# Substitutions in a minibinder against a DUF6527 family protein

A loop tryptophan, flanked by two asparagines, is the most distinctive residue of the site on this target, a DUF6527 family protein from Bacteroidota. The site also includes strands bearing hydrophobic and charged side chains. The binder is an 88-residue miniprotein. All structures and effects described here are computed, and none has been confirmed by experiment.

Target sequence: MKNERFVTTFVEYMPKEIDDMVLYISMENKICIHLCACGCKEKVVTRLSPKDWNLFYDGKELTMFPSIGNWNFKCRSHYWIRKNMFVFIPEEKKKKKRFFFW

Starting binder: NEYIEEEGFEVLVAPFTKDSYLISVEVELKDEDEDEEELIEKLKRIVKEVAKRKGLDNNYKLERTRVNYHENGEIKTLLLIAEFEKEQ

Modelled complex:
């Protein structure tokens, strides 16, 4: 699942049922939604704006910036979206979650 | 979609499904002693006020709130998302 490529679909309105490994984009409403990359089926909503997430779409593959943190989910997933793939960031190795005591 | 200012926050109102709206607000988290629970409760109140100003409290009700984060270098941002669903 985390090594597979999701598909991108452009919609006006989000469907009531969100399919796994599909990233839905509403350009009109500047919102994206997908099911958490970890497989927990939790919905992840990302706003598209200069202050939230930016996307790069070359007509085939989607990349988003910055990362997505789901630290309020039980899975506590943290990942990038790179070229239609979810790229996980290990929790224990993330510098932002560790304070340097010095 | 539409941005509304409430108490100094920029709040987004956007259609979501055919029967729902998202009302959302983001805030940059300070890395000091910030009480996230108190902040979340404040943001929940703010999104409810925006829903009222948009007239959504007549035909829609708050079904759920979500919190997500994004991180850019050392800047961590909390996004509070409220879904208002049309009453049947």
């Amino acid at each position: 699942m985390k090594n597979e490529r999701f598909v991108t679909t452009f919609v006006e309105y989000m469907p009531k049922e969100i399919d796994d490994m599909v990233l839905y984009i509403s350009m009109e409403n500047k919102i994206c939604i997908h099911l958490c990359a970890c497989g927990c089926k939790e919905k992840v909503v990302t706003r598209l704006s200069p202050k939230d997430w930016n996307l790069f779409y070359d007509g085939k593959e989607l990349t988003m910036f910055p990362s997505i943190g789901n630290w309020n989910f039980k899975c506590r997933s943290h990942y990038w979206i790179r070229k239609n793939m979810f790229v996980f960031i290990p929790e224990e190795k993330k510098k932002k979650k560790r304070f340097f005591f010095w | 979609n539409e941005y509304i200012e409430e108490e100094g926050f920029e709040v987004l109102v956007a259609p979501f499904t055919k029967d729902s709206y998202l009302i959302s607000v983001e805030v940059e988290l300070k890395d000091e002693d910030e009480d996230e629970e108190e902040l979340i409760e404040k943001l929940k109140r703010i999104v409810k006020e925006v829903a009222k100003r948009k007239g959504l409290d007549n035909n829609y009700k708050l079904e759920r709130t979500r919190v997500n984060y994004h991180e850019n270098g050392e800047i961590k941002t909390l996004l509070l998302i409220a879904e208002f669903e049309k009453e049947q």

At the outset, binder strand 2 pairs with the backbone of target M14, and strand 4 with that of target G69, near target W71. Strand 3 meets target R47. Substitutions always refer to the binder, and each candidate is compared with the parent sequence, the best design up to that point.

## E71V

E71V is expected to enhance affinity and is carried forward. Both side chains rest against target W71 from strand 4. Valine probably helps because it offers the indole ring an uncharged surface and suits a strand.

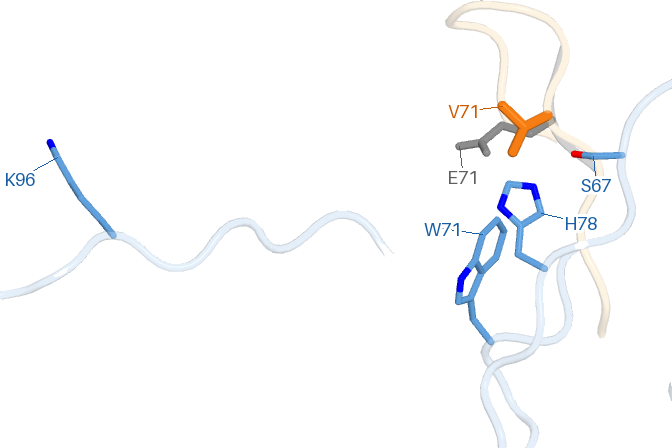
E71V near target S67, W71 and H78, with the old side chain in gray, the new one in orange and target residues in blue. In every panel, a dashed line is a polar contact in that particular model; the text follows the consensus of the predictions, so the two can differ.

## F16L/K18P/N72D

F16L/K18P/N72D is strongly disfavored by the calculation. Position 16 loses its backbone bond to target M14 and its contact with I33, while position 72 loses target F65. Loop position 18 still touches target Y13, but binder D19 loses its salt bridge to target K16. Strand 2 appears to loosen, though no single substitution can be blamed.

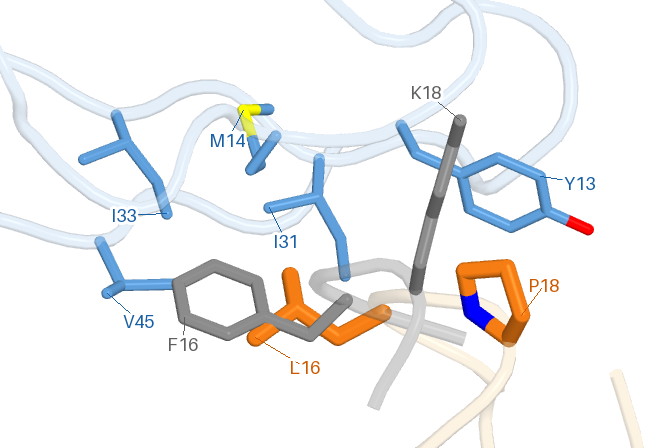
F16L and K18P with target Y13, M14, I31 and I33.

## H70L

H70L leaves predicted affinity about the same and is not adopted. Leucine gives up a hydrogen bond to target D52 but still lies against D52, W53 and P66, suggesting that this strand 4 position does not depend on the bond.

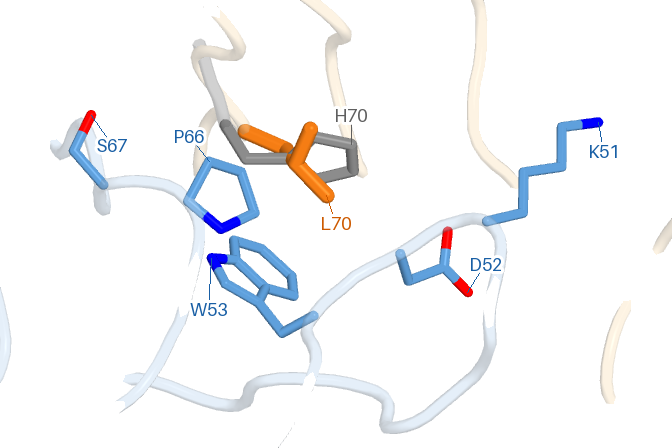
H70L beside target D52, W53 and P66.

## L12M/K18P/Y69H

The L12M/K18P/Y69H candidate is more likely to bind, by the model, and becomes the parent sequence. Position 12 still touches target R47, position 18 still touches Y13, and position 69 keeps its backbone bond to G69 and its contact with W71. These unchanged contacts do not explain the gain.

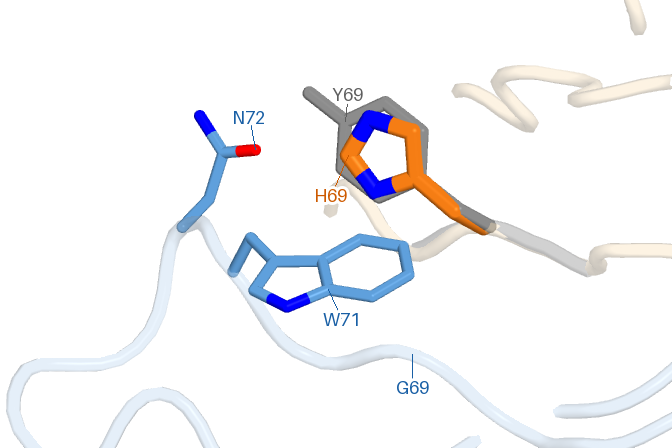
Y69H with target G69, W71 and N72.

## N1P/H70L/N72D/L79N

The calculation favors N1P/H70L/N72D/L79N, and all four substitutions are retained. Proline settles against target N29 and K30, which the terminal asparagine only grazed. Position 70 again loses its bond to target D52, position 72 loses F65, and position 79 on strand 5 largely withdraws from R47 and W53. Meanwhile, binder V71 gains backbone bonds to target S67. This extended strand pairing may outweigh the losses.

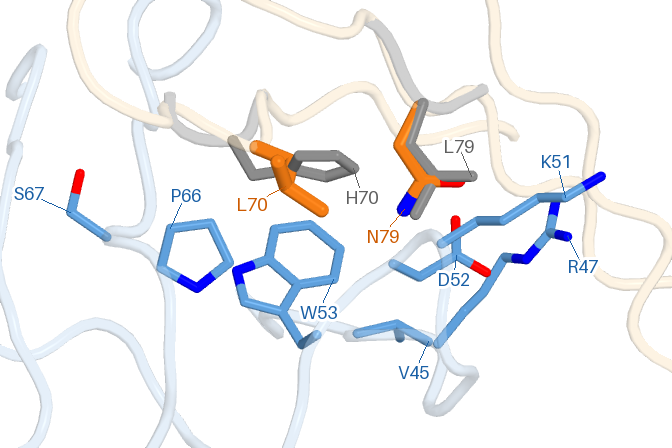
H70L and L79N among target V45, R47, D52, W53 and P66.

## P18E

P18E is expected to reduce affinity, so proline stays. Either residue touches target Y13, and the contacts gained elsewhere do not account for a decline. Proline may hold this binder loop in a useful shape.

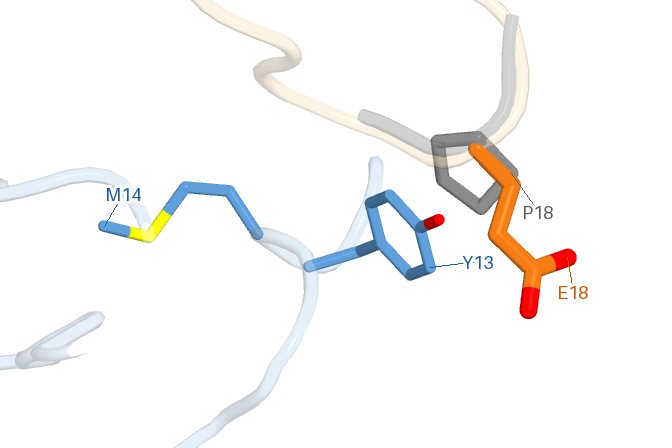
P18E next to target Y13 and M14.

## F16L/E26L

F16L/E26L is predicted to enhance affinity and yields the new parent sequence. Leucine 16 loses target I31 and I33 but this time keeps the backbone bond to M14. On strand 3, leucine 26 gives up a salt bridge to target R47 while removing a negative charge close to D52. Binder E10 now pairs with R47, and binder L22 reaches target V45, although binder S24 loses one hydrogen bond to R47. Relief of charge repulsion plausibly contributes.

F16L, K18P and N72D, which fared badly together, are now all in the parent sequence, so their effect appears to depend on the other residues present.

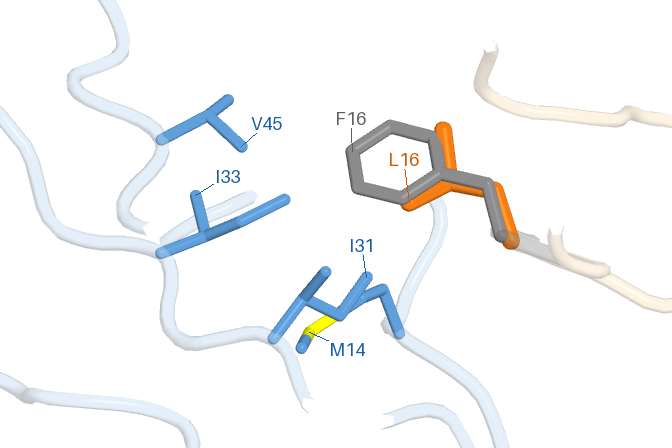
F16L with target M14, I31, I33 and V45.

## V67P/H69Q

V67P/H69Q makes binding far less likely, by the model. Position 67 still touches target N72. Glutamine 69 keeps the backbone bond to target G69 and adds a hydrogen bond to N72, but packs less against G69, and binder V71 loses target H78. Proline may distort strand 4, and glutamine lacks a ring to lay over this surface.

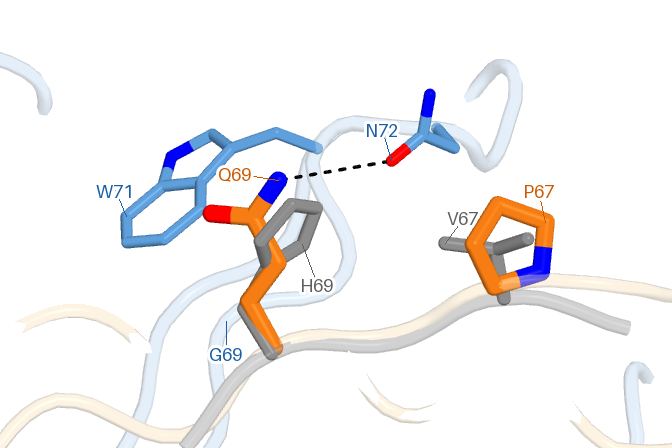
V67P and H69Q near target G69, W71 and N72.

## D19E

D19E makes no clear difference to predicted affinity and is set aside. The aspartate now only brushes target K16, and glutamate finds no stable partner, so this loop position seems peripheral.

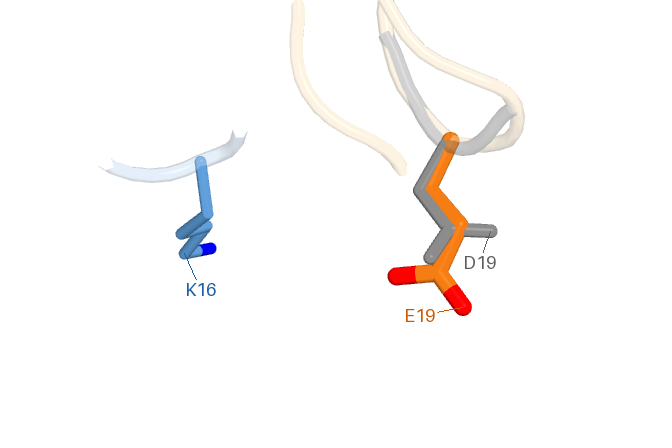
D19E and target K16.

## S24K

S24K is expected to reduce affinity sharply. Serine's backbone hydrogen bond to target R47 gives way to simple contact, and binder N68 loses its bond to the backbone of target V45. A long, positive side chain probably crowds and repels the arginine, shifting the interface.

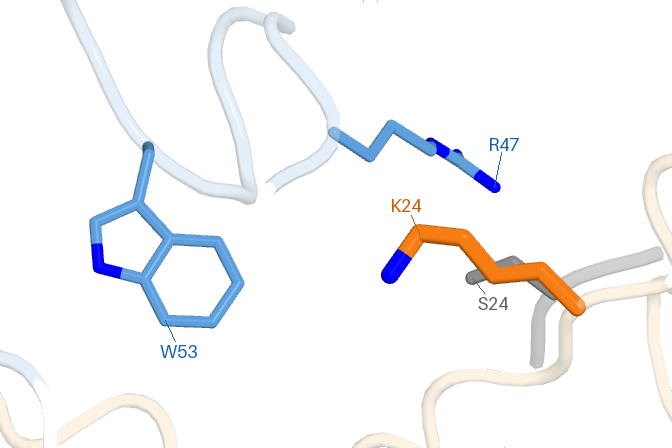
S24K beside target R47 and W53.

## P15V/N68S/I81E

P15V/N68S/I81E is disfavored by the calculation. Valine 15 keeps its backbone bond to target N29 but no longer packs against it. Serine 68 loses the hydrogen bond to the backbone of target V45, and glutamate 81 puts a charge against that valine's nonpolar side chain. Any of these could contribute.

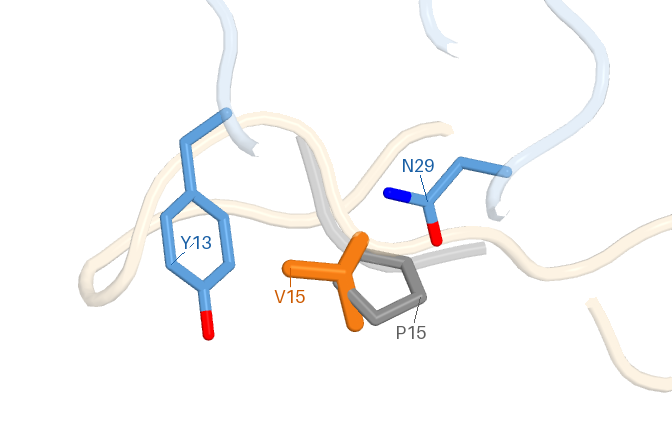
P15V with target Y13 and N29.

## L16F/I40F/R66K/L70V

With L16F/I40F/R66K/L70V, the design is less likely to bind, by the model. Phenylalanine 16 regains target I31 and I33 and adds V45, which binder L22 loses. Helix position 40 has little contact before or after. Lysine 66 keeps the salt bridge to target E42 but leaves K43, and valine 70 no longer reaches D52. The added packing at position 16 does not yield a net gain in this combination.

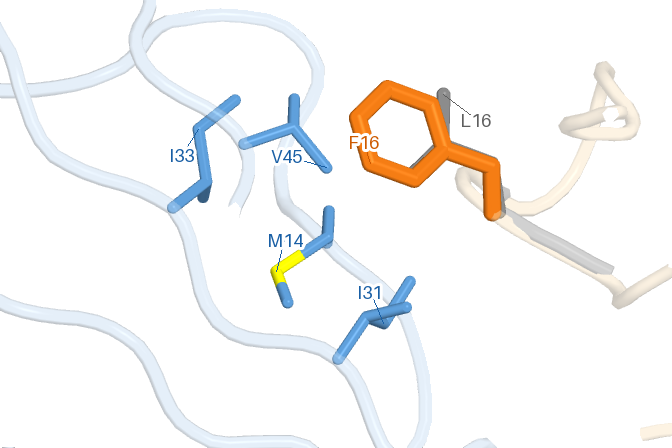
L16F among target M14, I31, I33 and V45.

## N68L

The calculation strongly disfavors N68L. Leucine touches target V44, V45 and F73 but cannot replace asparagine's hydrogen bond to the V45 backbone. This single substitution suggests that a polar partner for the target's strand matters more here than added hydrophobic contact.

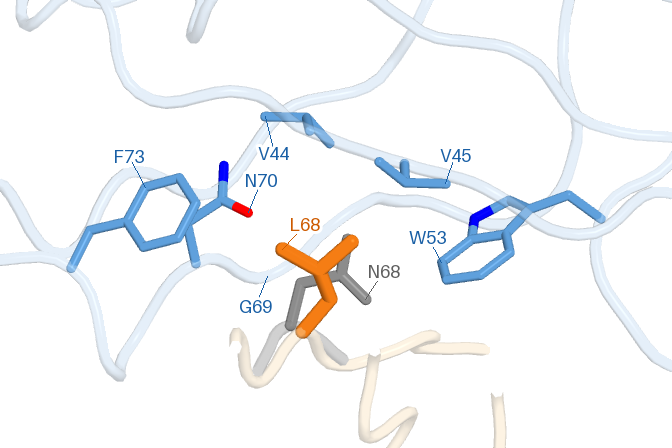
N68L with target V44, V45 and F73.

## P1H/R66E/L70W

P1H/R66E/L70W is expected to reduce affinity greatly, and the model cannot place this candidate reliably on the target. In the parent sequence, these positions meet target N29 and K30, E42 and K43, and D52, W53 and P66, respectively. Glutamate might repel E42 and tryptophan might be too bulky, but both explanations are tentative.

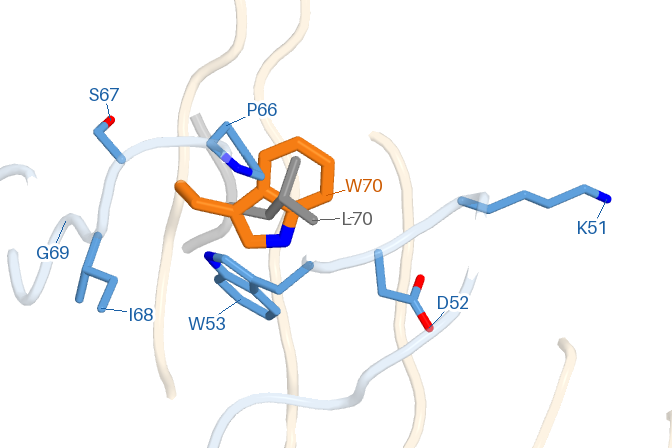
L70W near target D52, W53 and P66.

## H69F

H69F is neither favored nor disfavored by the calculation, and histidine stays. Phenylalanine preserves the backbone bond to target G69 and the packing on G69 and W71, suggesting that either flat ring serves.

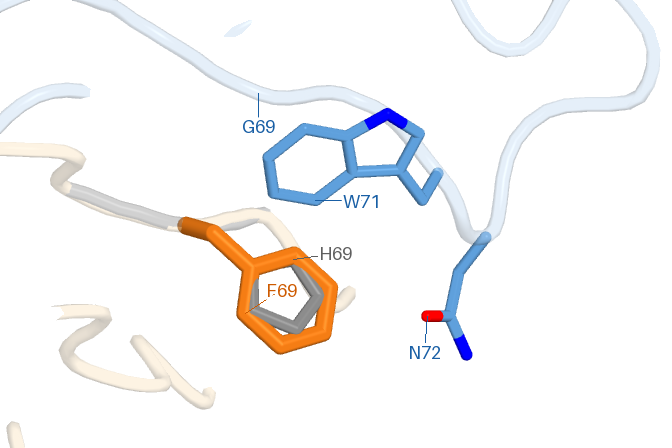
H69F with target G69, W71 and N72.

## L22M/L26G/N68E

L22M/L26G/N68E is much less likely to bind, by the model. On strand 3, methionine 22 moves from target V45 to I31 and R47, while glycine 26 gives up most of the contact with R47 and D52. Glutamate 68 still bonds to the target V45 backbone, but binder N79 loses its own bond there, and binder E10 loses its salt bridge to target R47. Lost packing and a more flexible strand may both contribute.

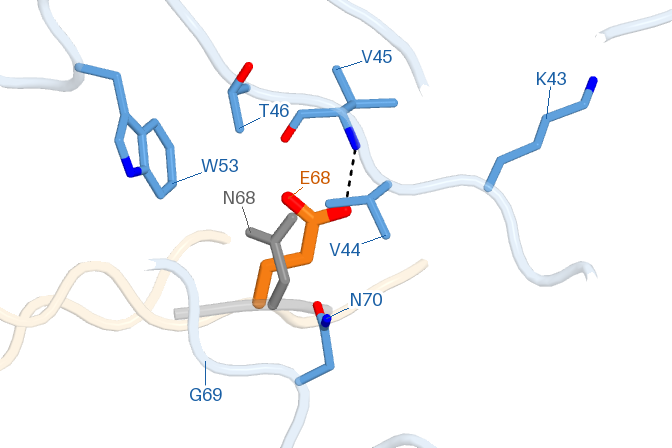
N68E beside target K43, V44 and V45.

## M12Y/S24T/L26W/D72Q

M12Y/S24T/L26W/D72Q is heavily disfavored by the calculation, with no dependable binding arrangement. In the parent sequence, positions 12, 24 and 26 all meet target R47, and position 72 lies against F65 and P66. Enlarging three residues around one arginine may overcrowd it.

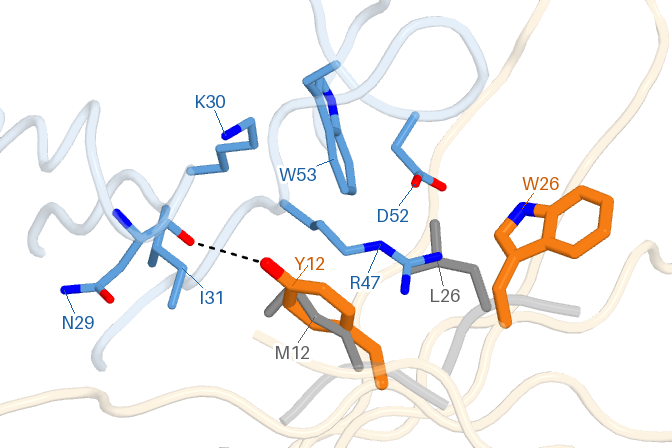
M12Y and L26W around target I31, R47 and D52.

## V67P

V67P alone is expected to reduce affinity. Contact with target N72 persists, but binder N68 loses its bond to target V45, and binder P15 loses its bond to target N29. Proline probably bends strand 4 and misplaces its neighbor. The decline is smaller than with V67P/H69Q, suggesting that glutamine adds a cost in that pair.

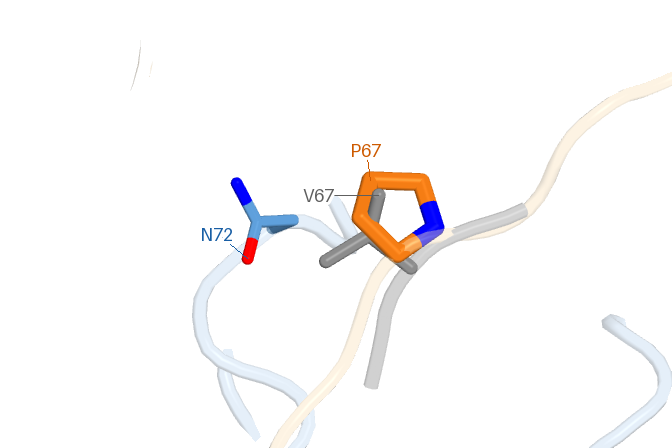
V67P next to target N72.

## S24E/L26E/D72E/I81A

For S24E/L26E/D72E/I81A, the model predicts a large loss of affinity. Glutamate 24 forms a salt bridge with target R47 but, like lysine, loses the backbone bond. Glutamate 26 restores the negative charge near target D52. Position 72 still touches target F65 and P66, and position 81 still touches V45 with a smaller side chain. The new salt bridge appears insufficient to offset the other changes.

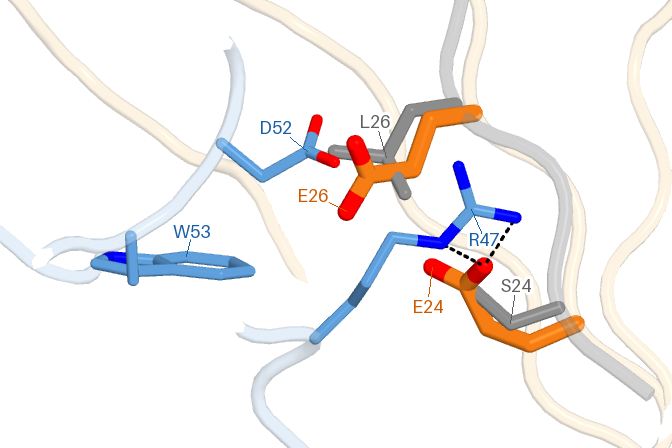
S24E and L26E with target R47, D52 and W53.

## The resulting design

The best design carries N1P/L12M/F16L/K18P/E26L/Y69H/H70L/E71V/N72D/L79N. The calculation favors it strongly over the starting binder and predicts its interface with confidence.

Final binder: PEYIEEEGFEVMVAPLTPDSYLISVLVELKDEDEDEEELIEKLKRIVKEVAKRKGLDNNYKLERTRVNHLVDGEIKTLNLIAEFEKEQ

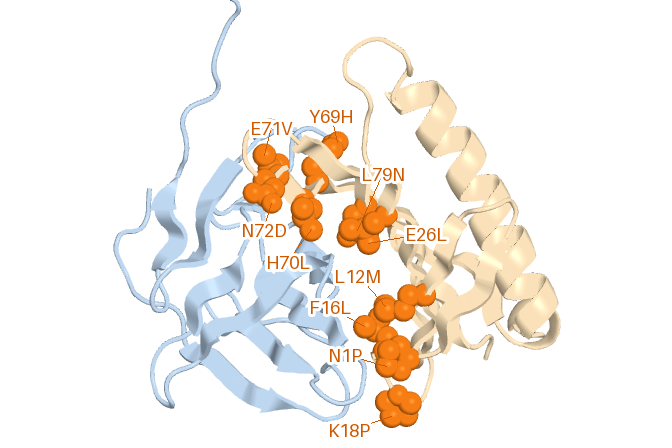
The final complex, with the target in pale blue, the binder in pale orange and side chains that differ from the start as orange spheres.

## What the predictions favor

The predictions favor a binder that pairs with the target's backbone, through binder positions 16, 69 and 71 to target M14, G69 and S67. On strand 4, they favor valine over proline at 67, asparagine at 68 to bond with the target V45 backbone, and a flat ring at 69 and valine at 71 against target W71. Leucine or histidine serves at 70, over target W53 and P66. Proline is preferred to glutamate at loop position 18.

Around target R47, the favored arrangement is a small serine at binder position 24, an uncharged leucine at 26 and a salt bridge from E10. Binder L22 and I81 cover target V45, and binder R66 pairs with target E42, though these roles are not tested in isolation.

The clearest substitutions to avoid are lysine at 24, leucine at 68 and proline at 67. Combinations that crowd target R47 or return a negative charge beside target D52 also fare poorly. In these predictions, extra side-chain contacts seldom compensate for lost hydrogen bonds involving the backbone.